# Interface edits in a nanobody directed against bacterial dUTPase

The target is a bacterial deoxyuridine 5'-triphosphate nucleotidohydrolase (dUTPase).

Target sequence: MQRRLIQARIVNPLLGTDAIPLPDYATGGSAALDLRACLEAPVTLAPGERLPVPTGLALNMMDPGLVAIVASRSGLSLKHGIRVAQGIGVIDADYHGEIKVLLANDGGAPYAIQPGERIAQLLFQPVVQVGLHLVGAFDTATERGEGGFGSTGRH

Starting nanobody, numbered sequentially along its chain: ELQLVESGGGLVQAGGSLTVSCAASGFTFSKRYMGWSRQAPGKERELVAMISTRGNPAYADTVEGRFTISRDNAKNTLYLQMNSLKPEDTAMYYCVALRPGEAIINLLGLFYWGQGTQVTVSG

Co-folded model of the target and the binder:
Amino acid sequence: MQRRLIQARIVNPLLGTDAIPLPDYATGGSAALDLRACLEAPVTLAPGERLPVPTGLALNMMDPGLVAIVASRSGLSLKHGIRVAQGIGVIDADYHGEIKVLLANDGGAPYAIQPGERIAQLLFQPVVQVGLHLVGAFDTATERGEGGFGSTGRH
Amino acid sequence: ELQLVESGGGLVQAGGSLTVSCAASGFTFSKRYMGWSRQAPGKERELVAMISTRGNPAYADTVEGRFTISRDNAKNTLYLQMNSLKPEDTAMYYCVALRPGEAIINLLGLFYWGQGTQVTVSG
């Protein structure tokens, strides 16, 4: 797999130490970098609470055809109900600020977020910008047609 | 004392191949992000390849799949294999090691730098 360099800044001196390593792929087949909490001390996230957690990392992708997506870690969600609050974080190619992970606690107990803990994952994806060509009707019929939500209850 | 010593530079015809290497000492090599940076005459330094502590490589767009970075943790040695060389690849090539912790205070000092090895691509 050919990995592409993109520009990155360390915006917190804790990032890149043994305690809080730089994001990396866990295996050769990993789809995403692990994002870690860049914290001096543990922070408790109460049930129902949301908290932007700093990562110490900022990016410059220099390519509007590339988007970075922040996603939940499945183990953290399963075991503790900790997730990315808005579903996913979308990081535009021209966003140069610190990446913060907005975590939500949907579990029943307080969760202590530890310094250096892997709290989310960061994946990079090609993206296409489009122009809308407005039409009165579509040229091609499909089996799905204009069916959307609510196509249930049939036998 | 941290030392990074590059070798293997030289004169190569366009389209040719060359491998440069970096002998590292004075730190725990296996725990350090390593890379190669280059500086062409009159140009700013450019990071061309990095390799993580787990051996995950990444490359600048400018090398377009022509370069391969690797590390041998048993020998404390970093390599850059350069194929399909172009005249634009002519530069001083530097071995770099990421500075832990203090790099944010001095952004220009993100890395420890070797002395460099010259690669010249003619044609």

Every structure and binding effect described here is a computed prediction, not a measurement.

## 1. Ile104Glu and Leu107Glu

With Ile104Glu and Leu107Glu in CDR3, the nanobody is predicted to bind more tightly than the starting design. Ile104 rests against target Ile10, whereas Glu104 forms a salt bridge with target Arg9, makes a main-chain hydrogen bond with Ile10 and contacts Val11. Binder Asp61 loses its packing against target Arg4. Position 107 makes no lasting contact in either form, so Glu104 is the likelier contributor, although neither edit is tested alone. This variant becomes the current lead.

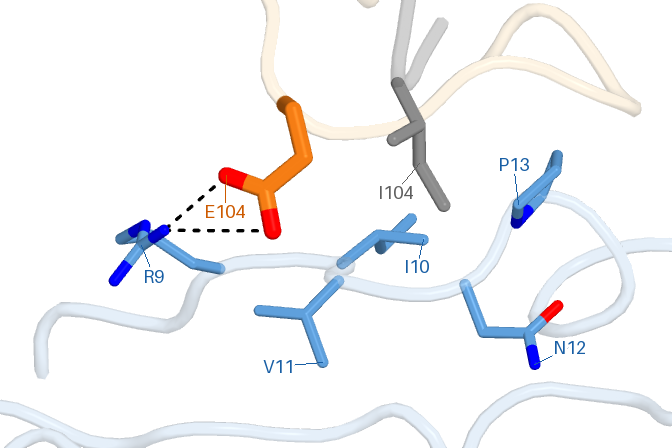
Ile104Glu beside target Arg9, Ile10 and Val11, with the old side chain gray, the new one orange and target residues blue. These views use one predicted model apiece and draw its polar contacts as dashes; some don't hold up in repeat predictions, and the text doesn't count them.

## 2. Tyr33Trp

The CDR1 edit Tyr33Trp is predicted to improve binding over the current lead. Tyrosine lies against target Leu22; tryptophan keeps that contact and also reaches Asp24, while binder Leu98 eases away from Leu22. The larger ring probably covers this target loop more fully. The edit is carried forward.

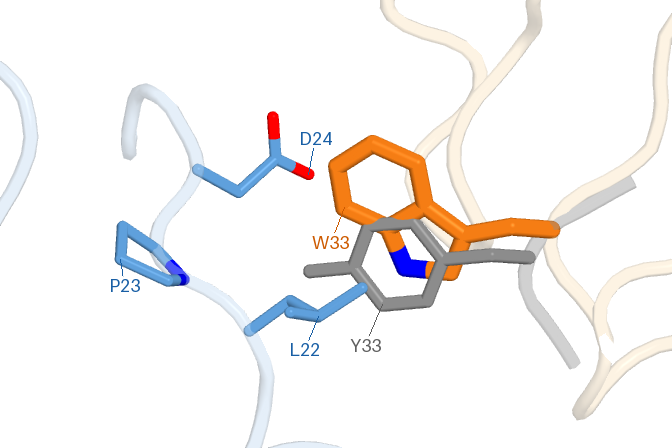
Tyr33Trp with target Leu22, Pro23 and Asp24.

## 3. Asn56Lys

Predicted binding is far weaker with Asn56Lys in CDR2, and the current lead stands. Asn56 fits against target Arg3 and Asp24, hydrogen-bonding to Asp24 and the Tyr25 backbone. The variant cannot be placed reliably on the target. Lysine is plausibly too long to reproduce these bonds, and it would bring positive charge near Arg3.

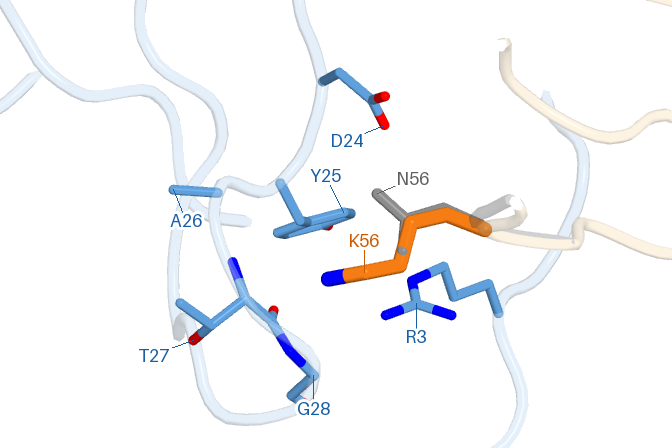
Asn56Lys, overlaid on the current lead's pose, near target Arg3, Asp24 and Tyr25.

## 4. Pro57Ile

Pro57Ile, also in CDR2, is expected to reduce affinity sharply and is dropped. The proline only grazes target Arg3, and the variant has no dependable bound model, so contacts do not explain the loss. The rigid proline ring may help hold neighboring binder residues in position.

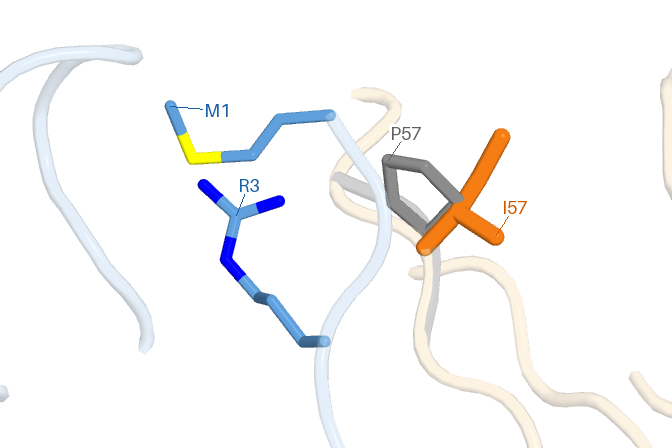
Pro57Ile near target Met1 and Arg3.

## 5. Arg54Phe

The CDR2 edit Arg54Phe is computed to be unfavorable and is not kept. Arg54 sits near another positive residue, target Arg36. Phenylalanine removes that pairing and leans on target Asp24, while binder Ala103 gains contact with target Ile10. These apparently helpful changes leave the result unexplained.

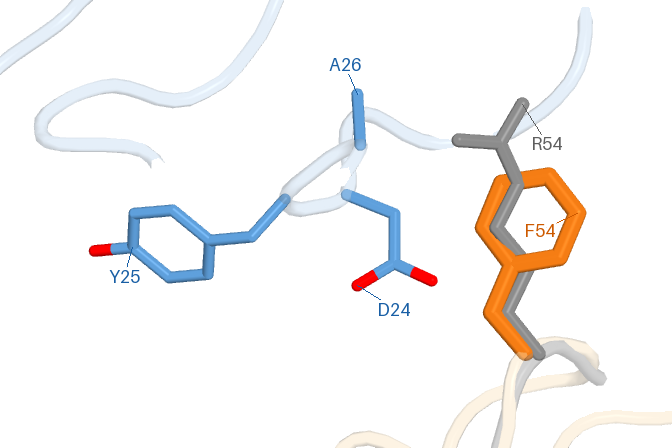
Arg54Phe with target Asp24, Tyr25 and Ala26.

## 6. Ala58Gln and Tyr59Phe

Together, Ala58Gln and Tyr59Phe in CDR2 are predicted to impair binding severely, and neither is retained. Ala58 nestles against target Arg3 and Leu5, and the Tyr59 backbone hydrogen-bonds to the backbone of both. No trustworthy complex emerges for the variant. Since phenylalanine can make the same backbone bonds, crowding by glutamine is a reasonable suspicion, but the edits are not separated.

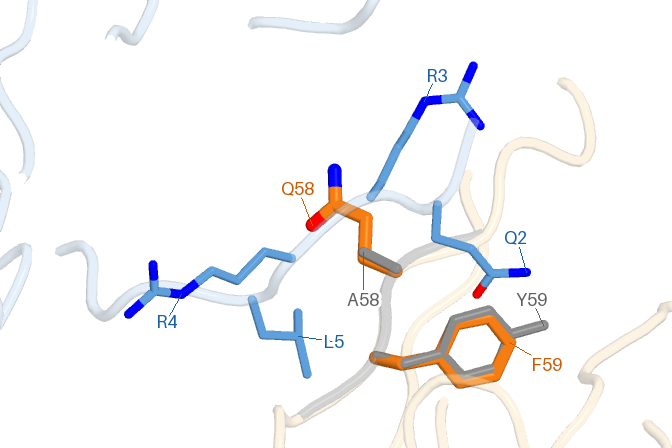
Ala58Gln and Tyr59Phe, overlaid on the current lead's pose, along target Gln2 to Leu5.

## 7. Arg54His

The Arg54His variant is predicted to bind more weakly than the current lead and is set aside. Histidine hydrogen-bonds to target Asp24 in place of arginine's approach to Arg36, and binder Ala103 again meets target Ile10. The new bond apparently does not replace whatever arginine supplies.

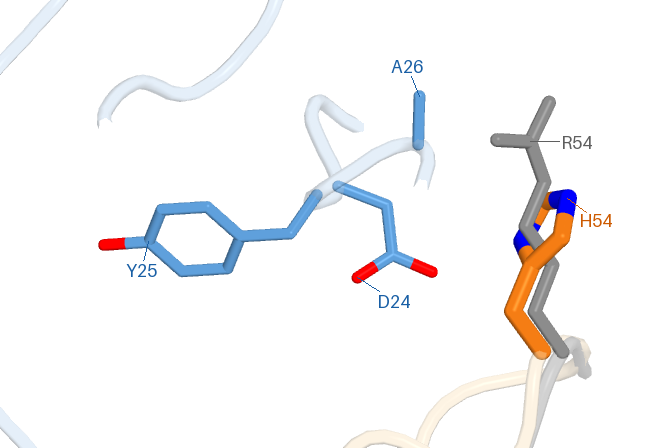
Arg54His beside target Asp24, Tyr25 and Ala26.

## 8. Asn56His and Leu98Lys

Combining Asn56His in CDR2 with Leu98Lys in CDR3 makes predicted binding much weaker, so both are discarded. The variant's position on the target is uncertain. Histidine may fit poorly where asparagine bonds to target Asp24 and Tyr25, and lysine puts a charge where leucine lightly touches target Leu22. Either could contribute.

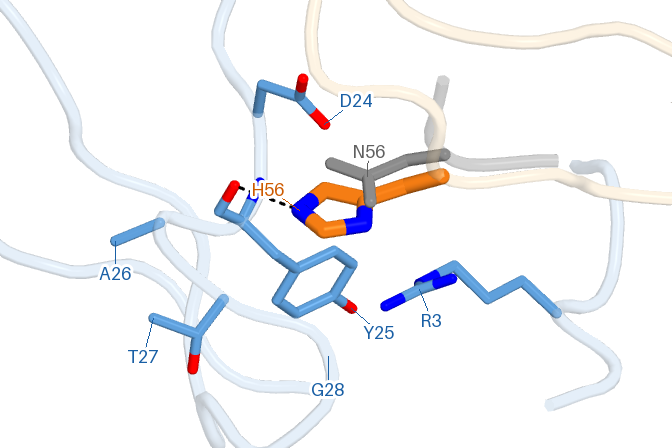
Asn56His near target Arg3, Asp24 and Tyr25.

## 9. Ser52Thr and Asn56Asp

The CDR2 pair Ser52Thr and Asn56Asp is computed to be highly unfavorable, leaving the current lead in place. Both original residues hydrogen-bond to target Asp24, and the variant yields no reliable binding geometry. Aspartate would place a negative charge beside that carboxylate, while threonine's extra methyl group might disturb the other bond.

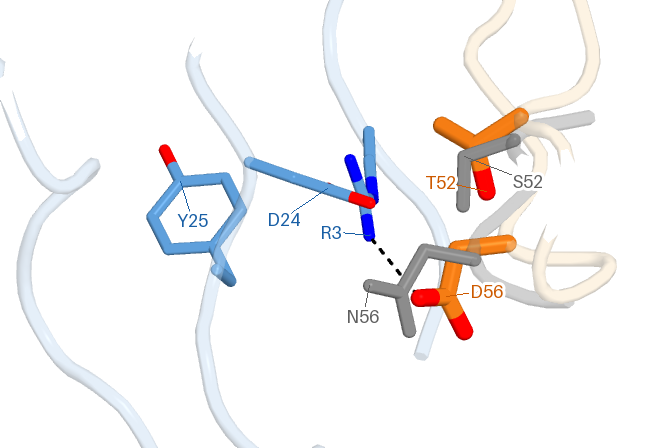
Ser52Thr and Asn56Asp with target Arg3, Asp24 and Tyr25.

## 10. Arg54Lys and Leu98Met

Arg54Lys with Leu98Met is expected to reduce affinity, and the pair is not adopted. Where arginine lies near target Arg36, lysine only brushes Asp24, Tyr25 and Ala26. Methionine, like leucine, scarcely reaches target Leu22. Positive charge alone may be insufficient at binder position 54, although the second edit clouds that inference.

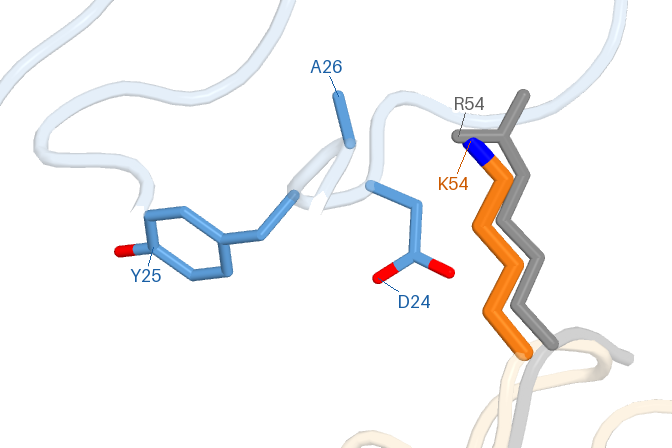
Arg54Lys near target Asp24, Tyr25 and Ala26.

## 11. Ala103Thr and Asn106Asp

Predicted binding is essentially unchanged by Ala103Thr and Asn106Asp in CDR3. Ala103 contacts target Val11 and Asn12, and threonine adds Ile10 and Pro13. Binder position 106 has no persistent partner before or after. The broader contact brings no net benefit in this pair, and the current lead is kept.

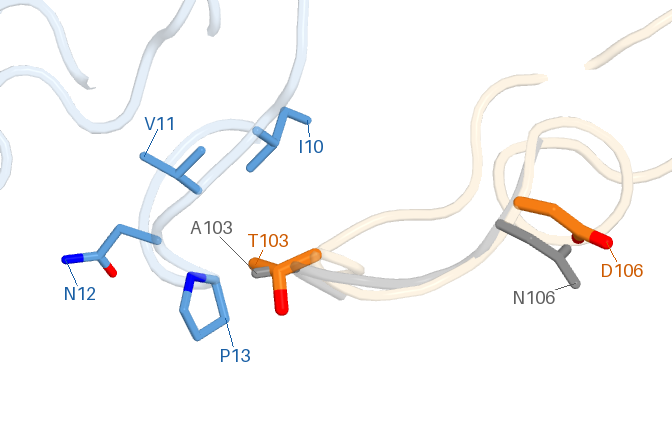
Ala103Thr and Asn106Asp with target Ile10 to Pro13.

## 12. Arg54Trp

Arg54Trp is predicted to impair binding greatly and is rejected. Tryptophan removes the positive charge near target Arg36 but makes only glancing contact with Asp24. Its bulky ring may be a poor substitute for arginine's flexible chain and polar tip.

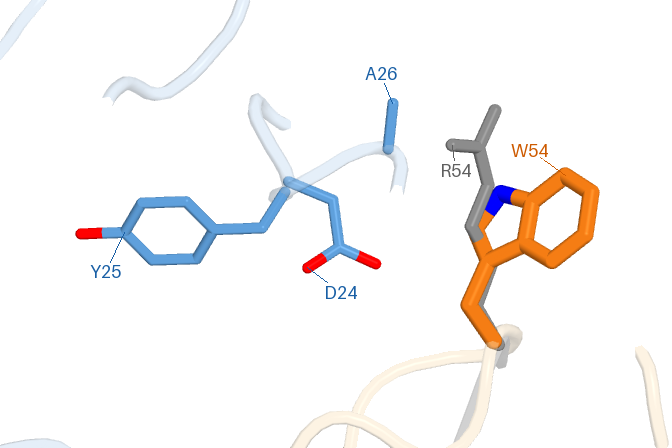
Arg54Trp beside target Asp24, Tyr25 and Ala26.

## 13. Glu102Arg

The CDR3 charge reversal Glu102Arg is expected to enhance affinity and joins the current lead. Glutamate has no stable target contact, and arginine merely skims target Ile10 and Pro13. Elsewhere, binder Leu98, Ala103 and Glu104 gain packing against target Leu22, Ile10 and Val11, respectively. The benefit may therefore be indirect, arising from a better-seated CDR3.

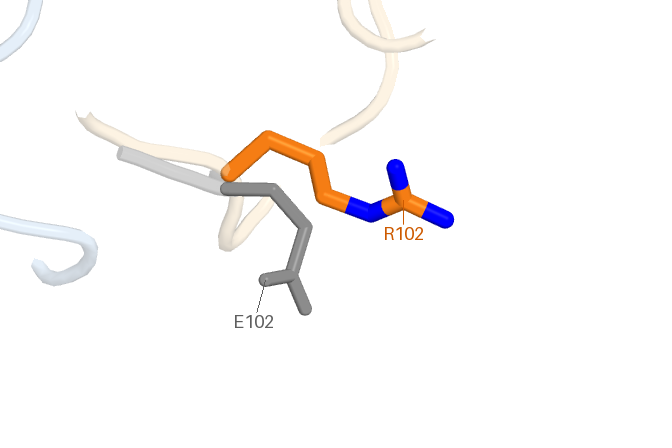
Glu102Arg, with no target residue near enough to be drawn.

## 14. Ala103Val

With Ala103Val, the nanobody is predicted to bind more weakly, so alanine stays. Ala103 now contacts target Ile10 through Pro13, and valine keeps all but Ile10. Binder Glu104 also loses its salt bridge to target Arg9, its backbone bond to Ile10 and its contact with Val11. Valine appears to dislodge its neighbor, though branching alone is a doubtful cause, since threonine is tolerated alongside Asn106Asp in the earlier lead.

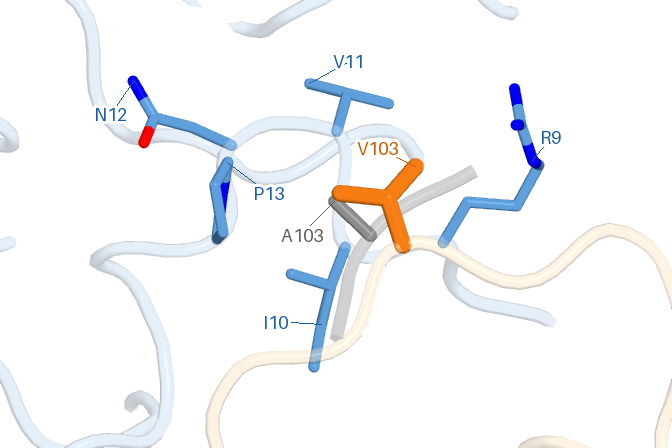
Ala103Val along target Arg9 to Pro13.

## 15. Arg54Tyr and Gly101Glu

Predicted binding is far weaker when Arg54Tyr in CDR2 accompanies Gly101Glu in CDR3, and neither is kept. In the current lead, Arg54 hydrogen-bonds to the backbone of target Tyr25; tyrosine instead rests on Asp24 and Ala26. Gly101's faint contacts with target Pro13 and Thr17 disappear. Binder Arg102 gains packing and a hydrogen bond with target Gly16, but binder Ala103 loses target Ile10, Val11 and Asn12. Both the lost bond and a rearranged CDR3 could be responsible.

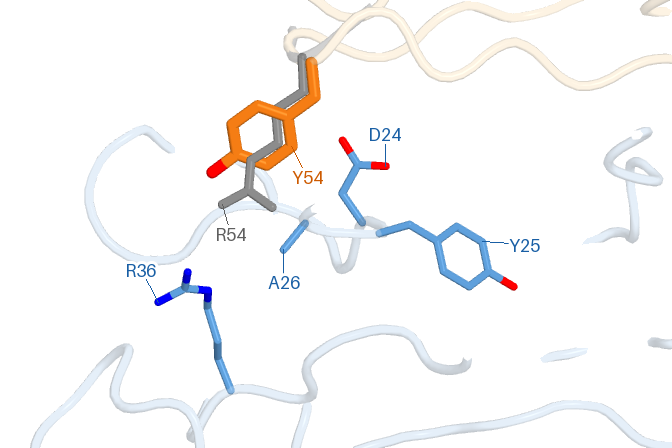
Arg54Tyr with target Asp24, Tyr25, Ala26 and Arg36.

## The final design and what the predictions favor

The best design is variant 13, carrying Tyr33Trp, Glu102Arg, Ile104Glu and Leu107Glu. It is predicted to bind far more tightly than the starting nanobody, and its interface is modelled with confidence.

Final sequence: ELQLVESGGGLVQAGGSLTVSCAASGFTFSKRWMGWSRQAPGKERELVAMISTRGNPAYADTVEGRFTISRDNAKNTLYLQMNSLKPEDTAMYYCVALRPGRAEINELGLFYWGQGTQVTVSG

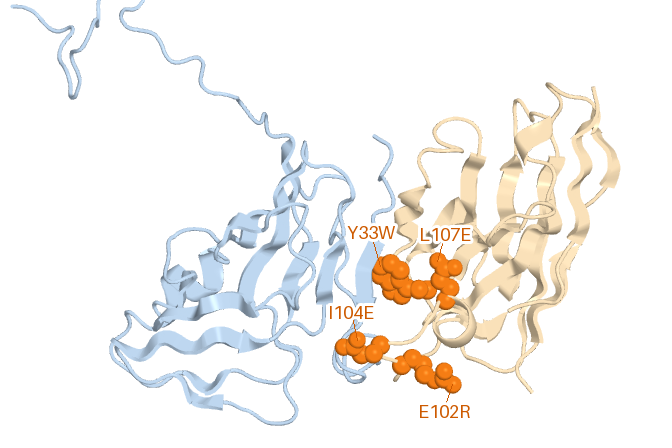
The final complex, with the target pale blue, the binder pale orange and side chains that differ from the start as orange spheres.

The predictions favor an intact CDR2: the small polar Ser52 and Asn56 bonding to target Asp24, proline at 57, and a compact Ala58 beside Tyr59, whose backbone pairs with target Arg3 and Leu5. Binder Leu47 and Met50, neither varied here, provide hydrophobic contact with that leucine. Arginine is preferred at binder position 54 despite nearby target Arg36, perhaps because it can reach the target backbone.

Elsewhere on the binder, they favor a large aromatic ring at 33 against target Leu22 and Asp24, arginine over glutamate at 102, and alanine over valine at 103. Glutamate at 104, tested only with Glu107, complements target Arg9. The predictions argue against rings at binder position 54, charge or bulk at 56, and CDR3 edits that loosen contact with the target segment from Arg9 to Pro13.